User: I have two sequences to work from.
Target, deoxycytidylate deaminase (possibly one domain of it): MKTLYIAGPMTGHPELNYPAFNEAADQLRRAGYQVLNPAEHEKPCENPEWEDWMKEALGAVLRADAIATLPRWTGSRGAIVELAVAGALGKPHGPIGYWIKRAQQIGAN
Starting binder, a 79-residue minibinder: MSALAKAAINYFIVEKDGAKSKELKKKTEKEFRKAFVEFLSGGDDDDDDDDDDAEEALKIINFKDLRIAFSILIKLLNQ

The two are predicted to dock like this:
Amino acid sequence: MKTLYIAGPMTGHPELNYPAFNEAADQLRRAGYQVLNPAEHEKPCENPEWEDWMKEALGAVLRADAIATLPRWTGSRGAIVELAVAGALGKPHGPIGYWIKRAQQIGAN
Amino acid sequence: MSALAKAAINYFIVEKDGAKSKELKKKTEKEFRKAFVEFLSGGDDDDDDDDDDAEEALKIINFKDLRIAFSILIKLLNQ
Repeated sequence: MKTLYIAGPMTGHPELNYPAFNEAADQLRRAGYQVLNPAEHEKPCENPEWEDWMKEALGAVLRADAIATLPRWTGSRGAIVELAVAGALGKPHGPIGYWIKRAQQIGAN
Repeated sequence: MSALAKAAINYFIVEKDGAKSKELKKKTEKEFRKAFVEFLSGGDDDDDDDDDDAEEALKIINFKDLRIAFSILIKLLNQ
């Protein structure tokens, strides 16, 4: 069972872009993946700074097998960092549709 | 350790070795950018617009953020 971390833009979007993260998580879970979804993560402390959130995110990236990217993740400060770390860890990446298609190809028995 | 990890560590070490020239810092940053582009473009799936994604990410990339993130990563790996 492959665990995917969802990377994408949050800050500066309506509702922190949570609907997009949650829909992607639902689609990936229905496809058979385990999903680490940042939109479901509670605050790491009372008044978190960027570094506090990044520590939690990188812990999740470490636990994940691969990264699933939302549209426009390349405009996100946090997502770019998460992808750079994932790359340093040798973890594959791809958009949500790639992972769904891959699961359909593997799980079609 | 991946090429991207090695490039990130070289950047972090060069910064700590504060006596090194600006030329060496620029070279290390260039090597990191190259490795990151290769990662984004050459992932397990070769989608149509990977080159555009890499170019967009390079416009936003912040090396101070990366230094913090890789410092966190090293600490997490040493736990």
Where do they meet?

Expert: On the target, the site runs along helical residues from Trp50 to Leu62 and from Trp73 to Leu89, plus a stretch from Lys91 to Tyr98. The binder covers it with four helices. Helix 1 touches the target's Gly87 and Ala88, helix 2 reaches Ile80, Leu83 and His93, helix 3 sits near Thr74, and helix 4 lies along Trp50 to Leu62, with Asp65 in a salt bridge to the target's Arg77. All of this, structures and effects alike, is what a structure prediction model expects; nothing has been measured, and real binding may differ.

User: Asp47, in helix 3, has no steady target contact. Should I prioritize Asp47→His when choosing which binders to make?

Expert: No, deprioritize it; predicted binding falls. His47 doesn't touch the target either, but the binder's Phe39 loses its backbone hydrogen bond to the target's His93. That loss may contribute, though nothing at position 47 itself explains the result.

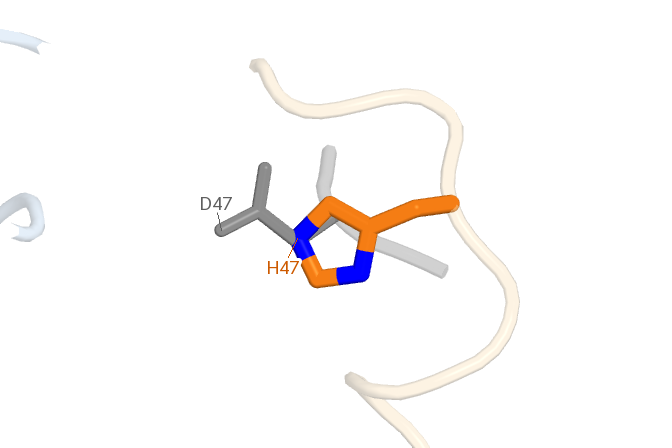
Asp47→His, with the old side chain gray, the new one orange and the target blue; no target residue is close enough to be drawn. Each close-up shows one of several predicted models, with close polar atoms joined by dashes; some don't hold up in repeat predictions, and the text doesn't count them.

User: Next, Leu40→Phe + Gly43→Ala + Phe70→Leu + Leu77→Ser. Leu40 packs on the target's Trp73, Phe70 on Val85 and Ala88, and Leu77 on Leu62, while Gly43 has no steady contact. Where does this design stand relative to the parent sequence?

Expert: Far behind it, by prediction. The model finds no dependable way to dock this design, so there are no new contacts to read. Polar Ser77 is probably a poor partner for the target's greasy Leu62, but four substitutions came together and none can be blamed alone.

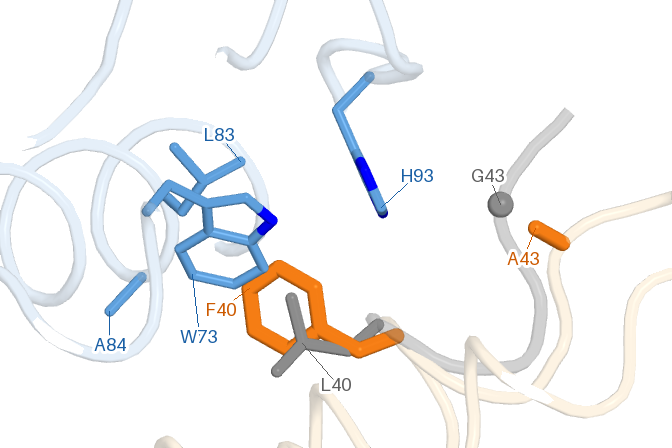
Leu40→Phe and Gly43→Ala, near the target's Trp73, Leu83, Ala84 and His93.

User: Does binding survive Leu4→Tyr + Phe32→Leu + Leu73→Arg intact? Leu4, in helix 1, packs on the target's Gly87 and Ala88. Phe32, in helix 2, only grazes Ala84. Leu73, in helix 4, packs on Leu62, Val85 and Leu89.

Expert: No, it is predicted to weaken greatly, and again the docking is too uncertain to list contacts. A likely contributor is Arg73, which brings a positive charge to a nonpolar patch, but the three changes aren't separated.

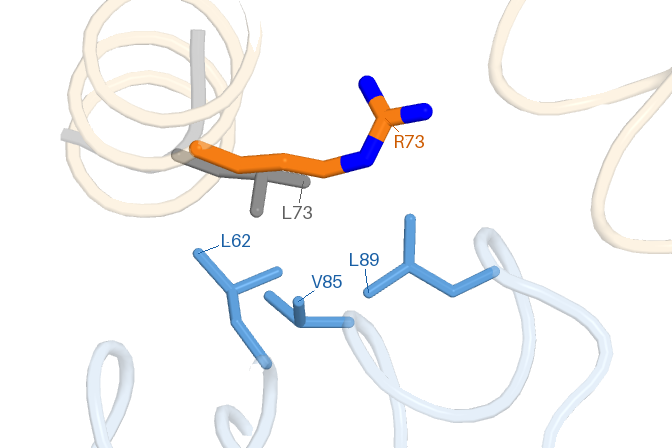
Leu73→Arg, near the target's Leu62, Val85 and Leu89.

User: Ile60→Asn: keep or toss, binding-wise? Ile60, in helix 3, packs on the target's Gly75 and Ile80.

Expert: Keep; predicted binding improves, and Asn60 joins the parent sequence. Its side chain now hydrogen-bonds to the backbone of the target's Thr74, something isoleucine cannot do, which probably helps. Nearby, the binder's Leu40 adds packing on Leu83, and Ala57 trades Ile80 for Trp73.

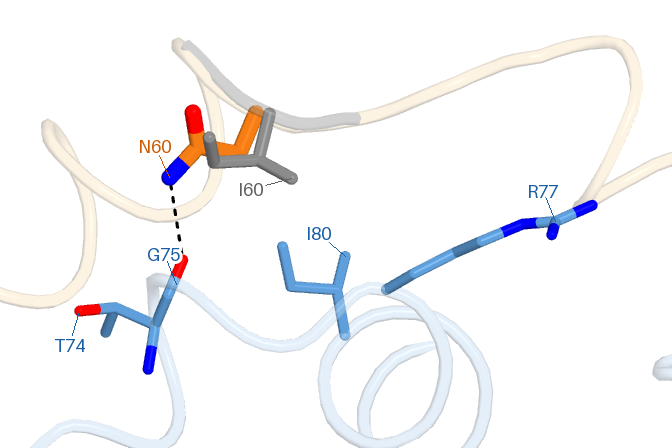
Ile60→Asn, near the target's Thr74, Gly75, Arg77 and Ile80.

User: Should I prioritize Phe39→Val + Gly43→Asn + Asp65→Tyr + Leu77→Ala? Phe39 packs on the target's Leu83, Gly87 and His93, with a backbone hydrogen bond to His93. Asp65 packs on Trp50 and Arg77 and holds the salt bridge to Arg77. Leu77 packs on Leu62, and Gly43 makes no steady contact.

Expert: No, deprioritize it; predicted binding falls sharply. Val39 keeps only Gly87, Tyr65 still packs on Trp50 and Arg77 but loses the salt bridge, and neither Ala77 nor Asn43 has a steady contact. The smaller side chains and the missing charge plausibly all cost something, in shares that can't be told apart.

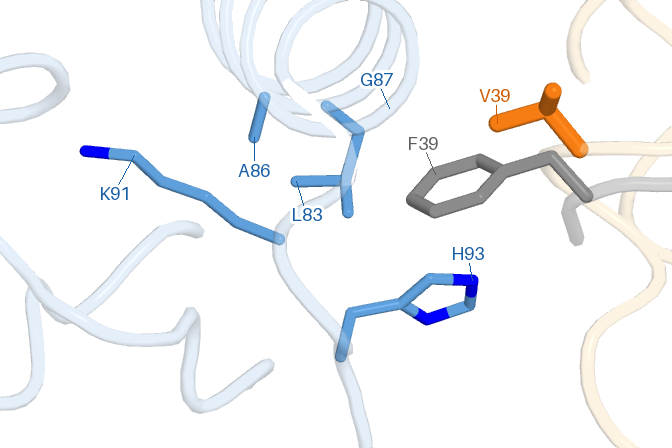
Phe39→Val, near the target's Leu83, Ala86, Gly87, Lys91 and His93.

User: Where does Phe39→Tyr, on its own, stand relative to the parent sequence? The old contacts are those I just listed.

Expert: Level with it, by prediction, so phenylalanine stays for now. Tyr39 keeps every one of those contacts, and its side chain adds a hydrogen bond to the backbone of the target's Lys91. The shared aromatic ring likely explains why nothing is lost; the contacts don't show why the extra bond brings no gain.

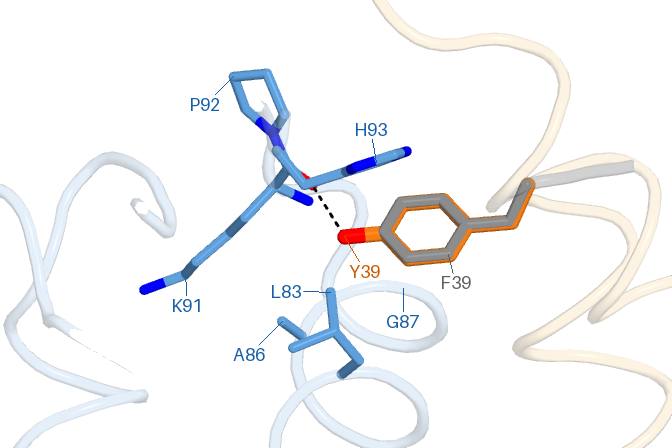
Phe39→Tyr, near the target's Leu83, Ala86, Gly87, Lys91, Pro92 and His93.

User: Does binding survive Glu56→Asp + Asn60→His + Asp65→Pro + Leu66→Met intact? Glu56 packs on the target's Thr74, Asn60 hydrogen-bonds to Thr74's backbone, Asp65 has Trp50 and the Arg77 salt bridge, and Leu66 packs on Val81.

Expert: No, a large loss is predicted, with no trustworthy docked arrangement. Proline has no charge to offer Arg77, which may be part of it, but the group hides each member's effect.

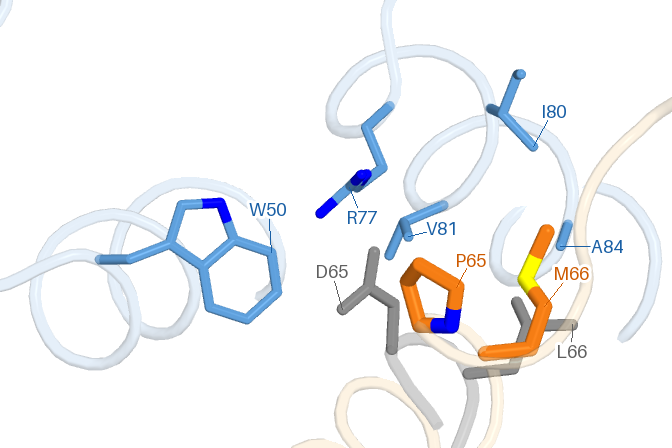
Asp65→Pro and Leu66→Met, near the target's Trp50, Arg77, Ile80, Val81 and Ala84.

User: Phe36→Tyr: keep or toss? Phe36, in helix 2, packs on the target's Ile80, Leu83 and Ala84.

Expert: Either; predicted binding is unaffected, and the parent sequence stays as it was. Tyr36 retains all that packing and gains a side-chain hydrogen bond to the backbone of Ile80. As at position 39, keeping the aromatic ring probably preserves the fit.

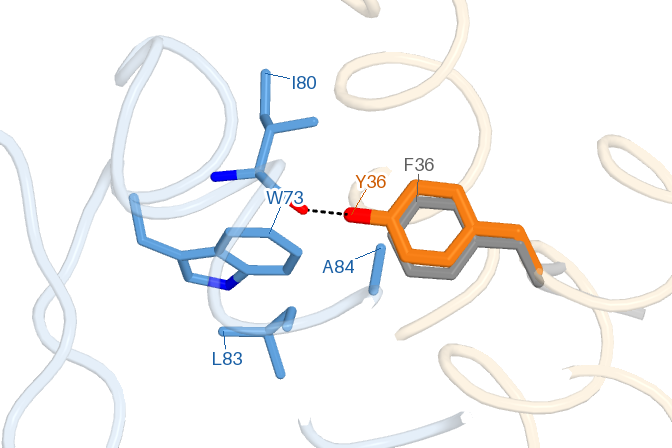
Phe36→Tyr, near the target's Trp73, Ile80, Leu83 and Ala84.

User: Should I prioritize Phe36→Tyr + Phe39→Tyr + Phe70→Leu, all together? Phe70, in helix 4, packs on the target's Val85 and Ala88.

Expert: Yes, prioritize it; predicted binding rises, and all three carry forward. Both tyrosines make their new hydrogen bonds, though Tyr36 gives up packing on Ile80. Leu70 only brushes Val85, Ala57 loses Thr74 and Leu66 loses Val81. Each tyrosine alone was neutral, so the gain may come from the pairing or from Leu70; the contacts don't settle it.

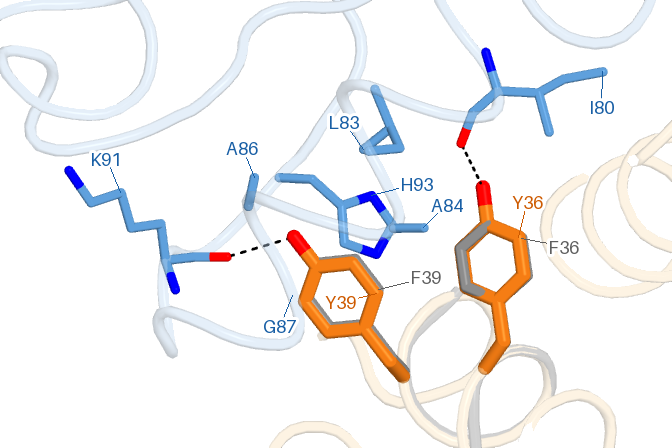
Phe36→Tyr and Phe39→Tyr, near the target's Ile80, Leu83, Ala84, Ala86, Gly87, Lys91 and His93.

User: Where does Val37→Ala + Asp45→Gly + Glu55→Lys + Ala69→Gly stand relative to the parent sequence? Val37 and Glu55 have no steady target contact. Asp45 lightly touches the target's Pro95 and Tyr98, and Ala69 lightly touches Met54, Leu58, Val81 and Val85.

Expert: Ahead of it, by prediction, and all four carry forward. The changed residues gain nothing directly: Gly45 keeps a light touch on Pro95, and Gly69 loses Met54. The gains are elsewhere, in hydrogen bonds from Tyr36 to Ala84's backbone, from Gly43's backbone to His93, and from Asp53 to Trp73. Some packing on Leu62 and Arg77 goes. A slight resettling of the binder could explain this, but no single substitution earns the credit.

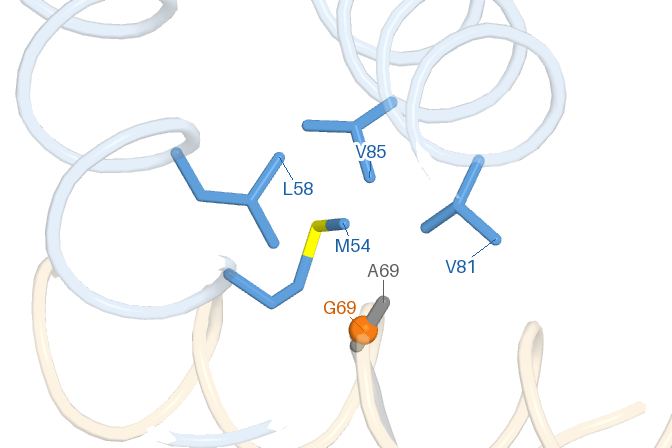
Ala69→Gly, near the target's Met54, Leu58, Val81 and Val85.

User: Does binding survive Asp53→Glu intact? Asp53, in helix 3, hydrogen-bonds to the target's Trp73 and packs on Trp73 and Thr74.

Expert: Yes, intact, by prediction, with no gain to carry forward. Glu53 makes the same contacts, probably because it has the same charge and is only slightly longer.

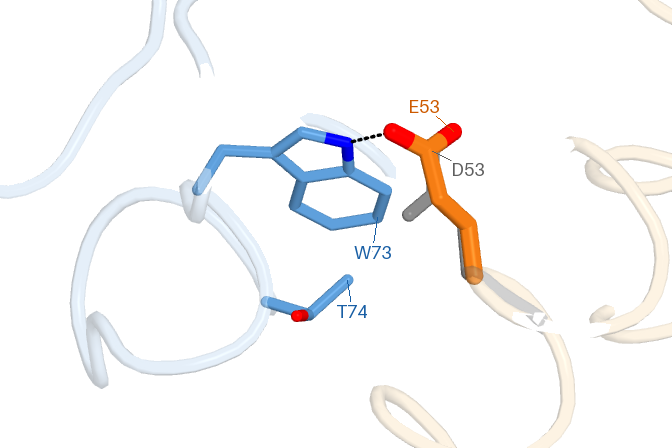
Asp53→Glu, near the target's Trp73 and Thr74.

User: Ala57→Val: keep or toss? Ala57 packs on the target's Trp73 and Thr74.

Expert: Either; predicted binding is unaffected, and alanine stays. The larger Val57 adds packing on Ile80, but Leu40 loses Leu83 and Asp53 loses its contacts with Trp73. Those changes may cancel out.

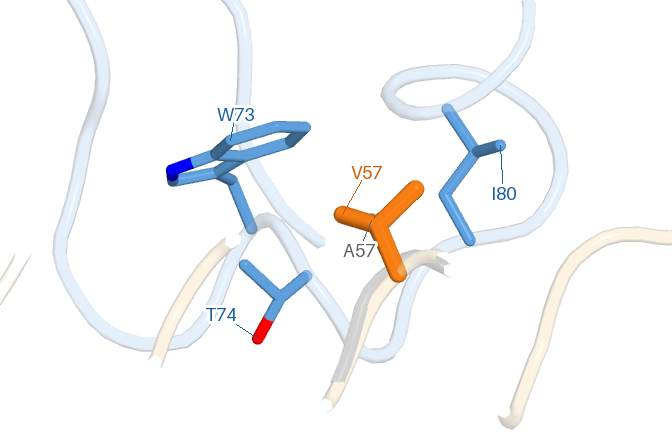
Ala57→Val, near the target's Trp73, Thr74 and Ile80.

User: Should I prioritize Phe32→Asn? Phe32 still only grazes the target's Ala84.

Expert: No, deprioritize it; predicted binding falls steeply, and the docking becomes unreliable. So slight a contact doesn't explain so large a drop. Perhaps the big nonpolar ring supports the binder's own fold, which small, polar asparagine would not.

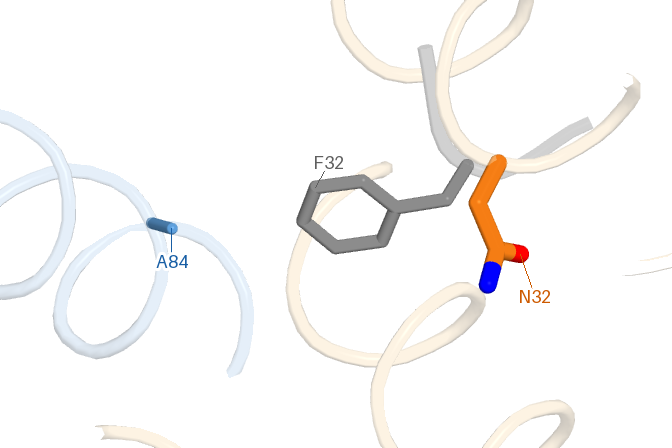
Phe32→Asn, laid onto the earlier design's pose, near the target's Ala84.

User: Where does Leu40→Trp + Asp65→Gln + Leu77→Pro stand? Leu40 packs on the target's Trp73 and Leu83 with a backbone hydrogen bond to His93, Asp65 packs on Trp50 and pairs with Arg77, and Leu77 packs on Leu62.

Expert: Far behind the parent sequence, by prediction, and without a dependable pose. Neutral glutamine cannot form the salt bridge to Arg77, a plausible part of the loss, but the three effects remain tangled.

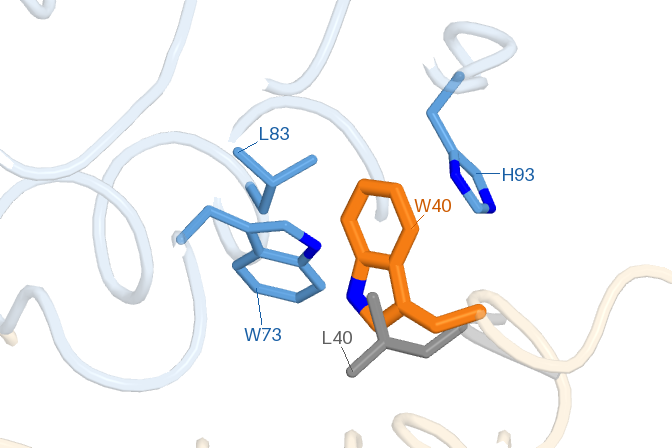
Leu40→Trp, near the target's Trp73, Leu83 and His93.

User: Does binding survive Ala5→Gly + Ile13→Leu + Asp44→Glu + Gly69→Ala intact? Ala5 packs on the target's Ala88, and Ile13 has no steady contact. Asp44, in a loop, packs on Tyr98 and hydrogen-bonds to it, and also bonds backbone to backbone with His93. Gly69 lightly touches Leu58, Val81 and Val85.

Expert: Yes, intact, by prediction, though no better, so none is carried forward. Glu44 keeps both hydrogen bonds and spreads its packing over Pro92, His93, Tyr98 and Trp99, as a longer acid might. Gly5 barely meets Ala88, Leu13 still has no steady contact, and Ala69 regains a light touch on Met54. Ser2 gains hydrogen bonds to the backbone of Gly87 and Ala88, while Tyr36 loses its bond to Ala84.

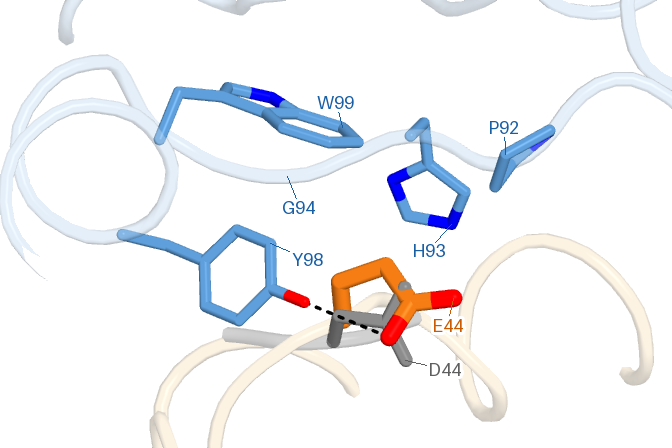
Asp44→Glu, near the target's Pro92, His93, Gly94, Tyr98 and Trp99.

User: Ser41→Lys + Leu66→Ile + Gly69→Ala: keep or toss? Ser41 has no steady contact, Leu66 lightly touches the target's Val81 and Ala84, and Gly69's contacts are as before.

Expert: Either; predicted binding is unaffected, and the parent sequence stands. Ile66 packs on Val81, while Lys41 stays clear of the target and Ala69 touches it as lightly as glycine did. Leu73 regains Leu62, but Tyr36 loses its bond to Ala84 and Asp53 its bond to Trp73, so gains and losses may balance.

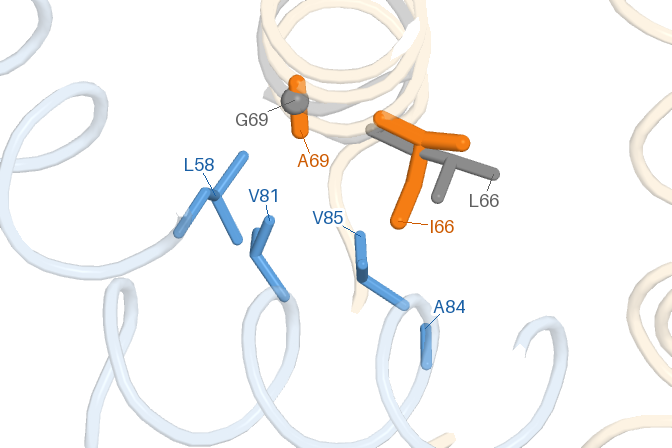
Leu66→Ile and Gly69→Ala, near the target's Leu58, Val81, Ala84 and Val85.

User: Which design is best overall?

Expert: The one that added Val37→Ala, Asp45→Gly, Glu55→Lys and Ala69→Gly to Asn60, Tyr36, Tyr39 and Leu70. It is predicted to bind far better than the starting design.
Best design: MSALAKAAINYFIVEKDGAKSKELKKKTEKEFRKAYAEYLSGGDGDDDDDDDDAKEALKNINFKDLRIGLSILIKLLNQ

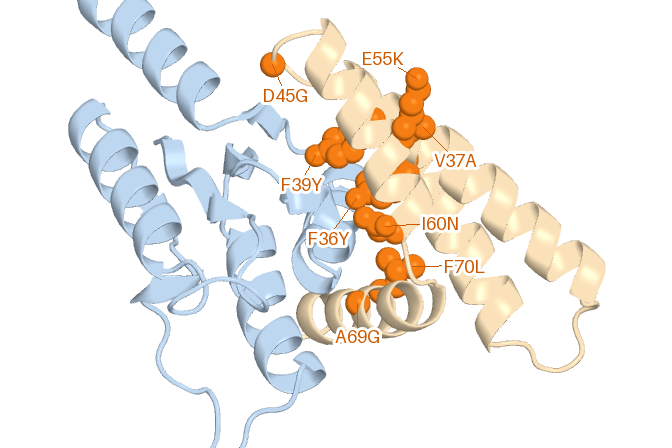
The whole complex, target pale blue and binder pale orange, with side chains that differ from the start as orange spheres.

User: So what does this target want from a binder?

Expert: The predictions favor aromatic rings at 36 and 39, where phenylalanine and tyrosine both fit against Leu83 and its neighbors; valine at 39 appeared only in a failed group. At 60 they favor asparagine, whose side chain reaches Thr74's backbone and which beat isoleucine in a direct comparison. An acid suits 53, beside Trp73, and a small nonpolar residue suits 57.

At 65, keep aspartate facing Arg77: tyrosine, proline and glutamine all came in groups that fared far worse, though never alone. The same caution applies to the greasy contacts of helix 4. Leucines at 73 and 77 suit Leu62, Val85 and Leu89, and the groups bringing arginine to 73, or serine, alanine or proline to 77, all failed. Leucine at 40 also looks safer than phenylalanine or tryptophan, on similarly mixed evidence.

Finally, don't judge a position by its contacts alone. Avoid asparagine at 32 and histidine at 47: each was predicted to hurt by itself, although neither original residue does much at the interface.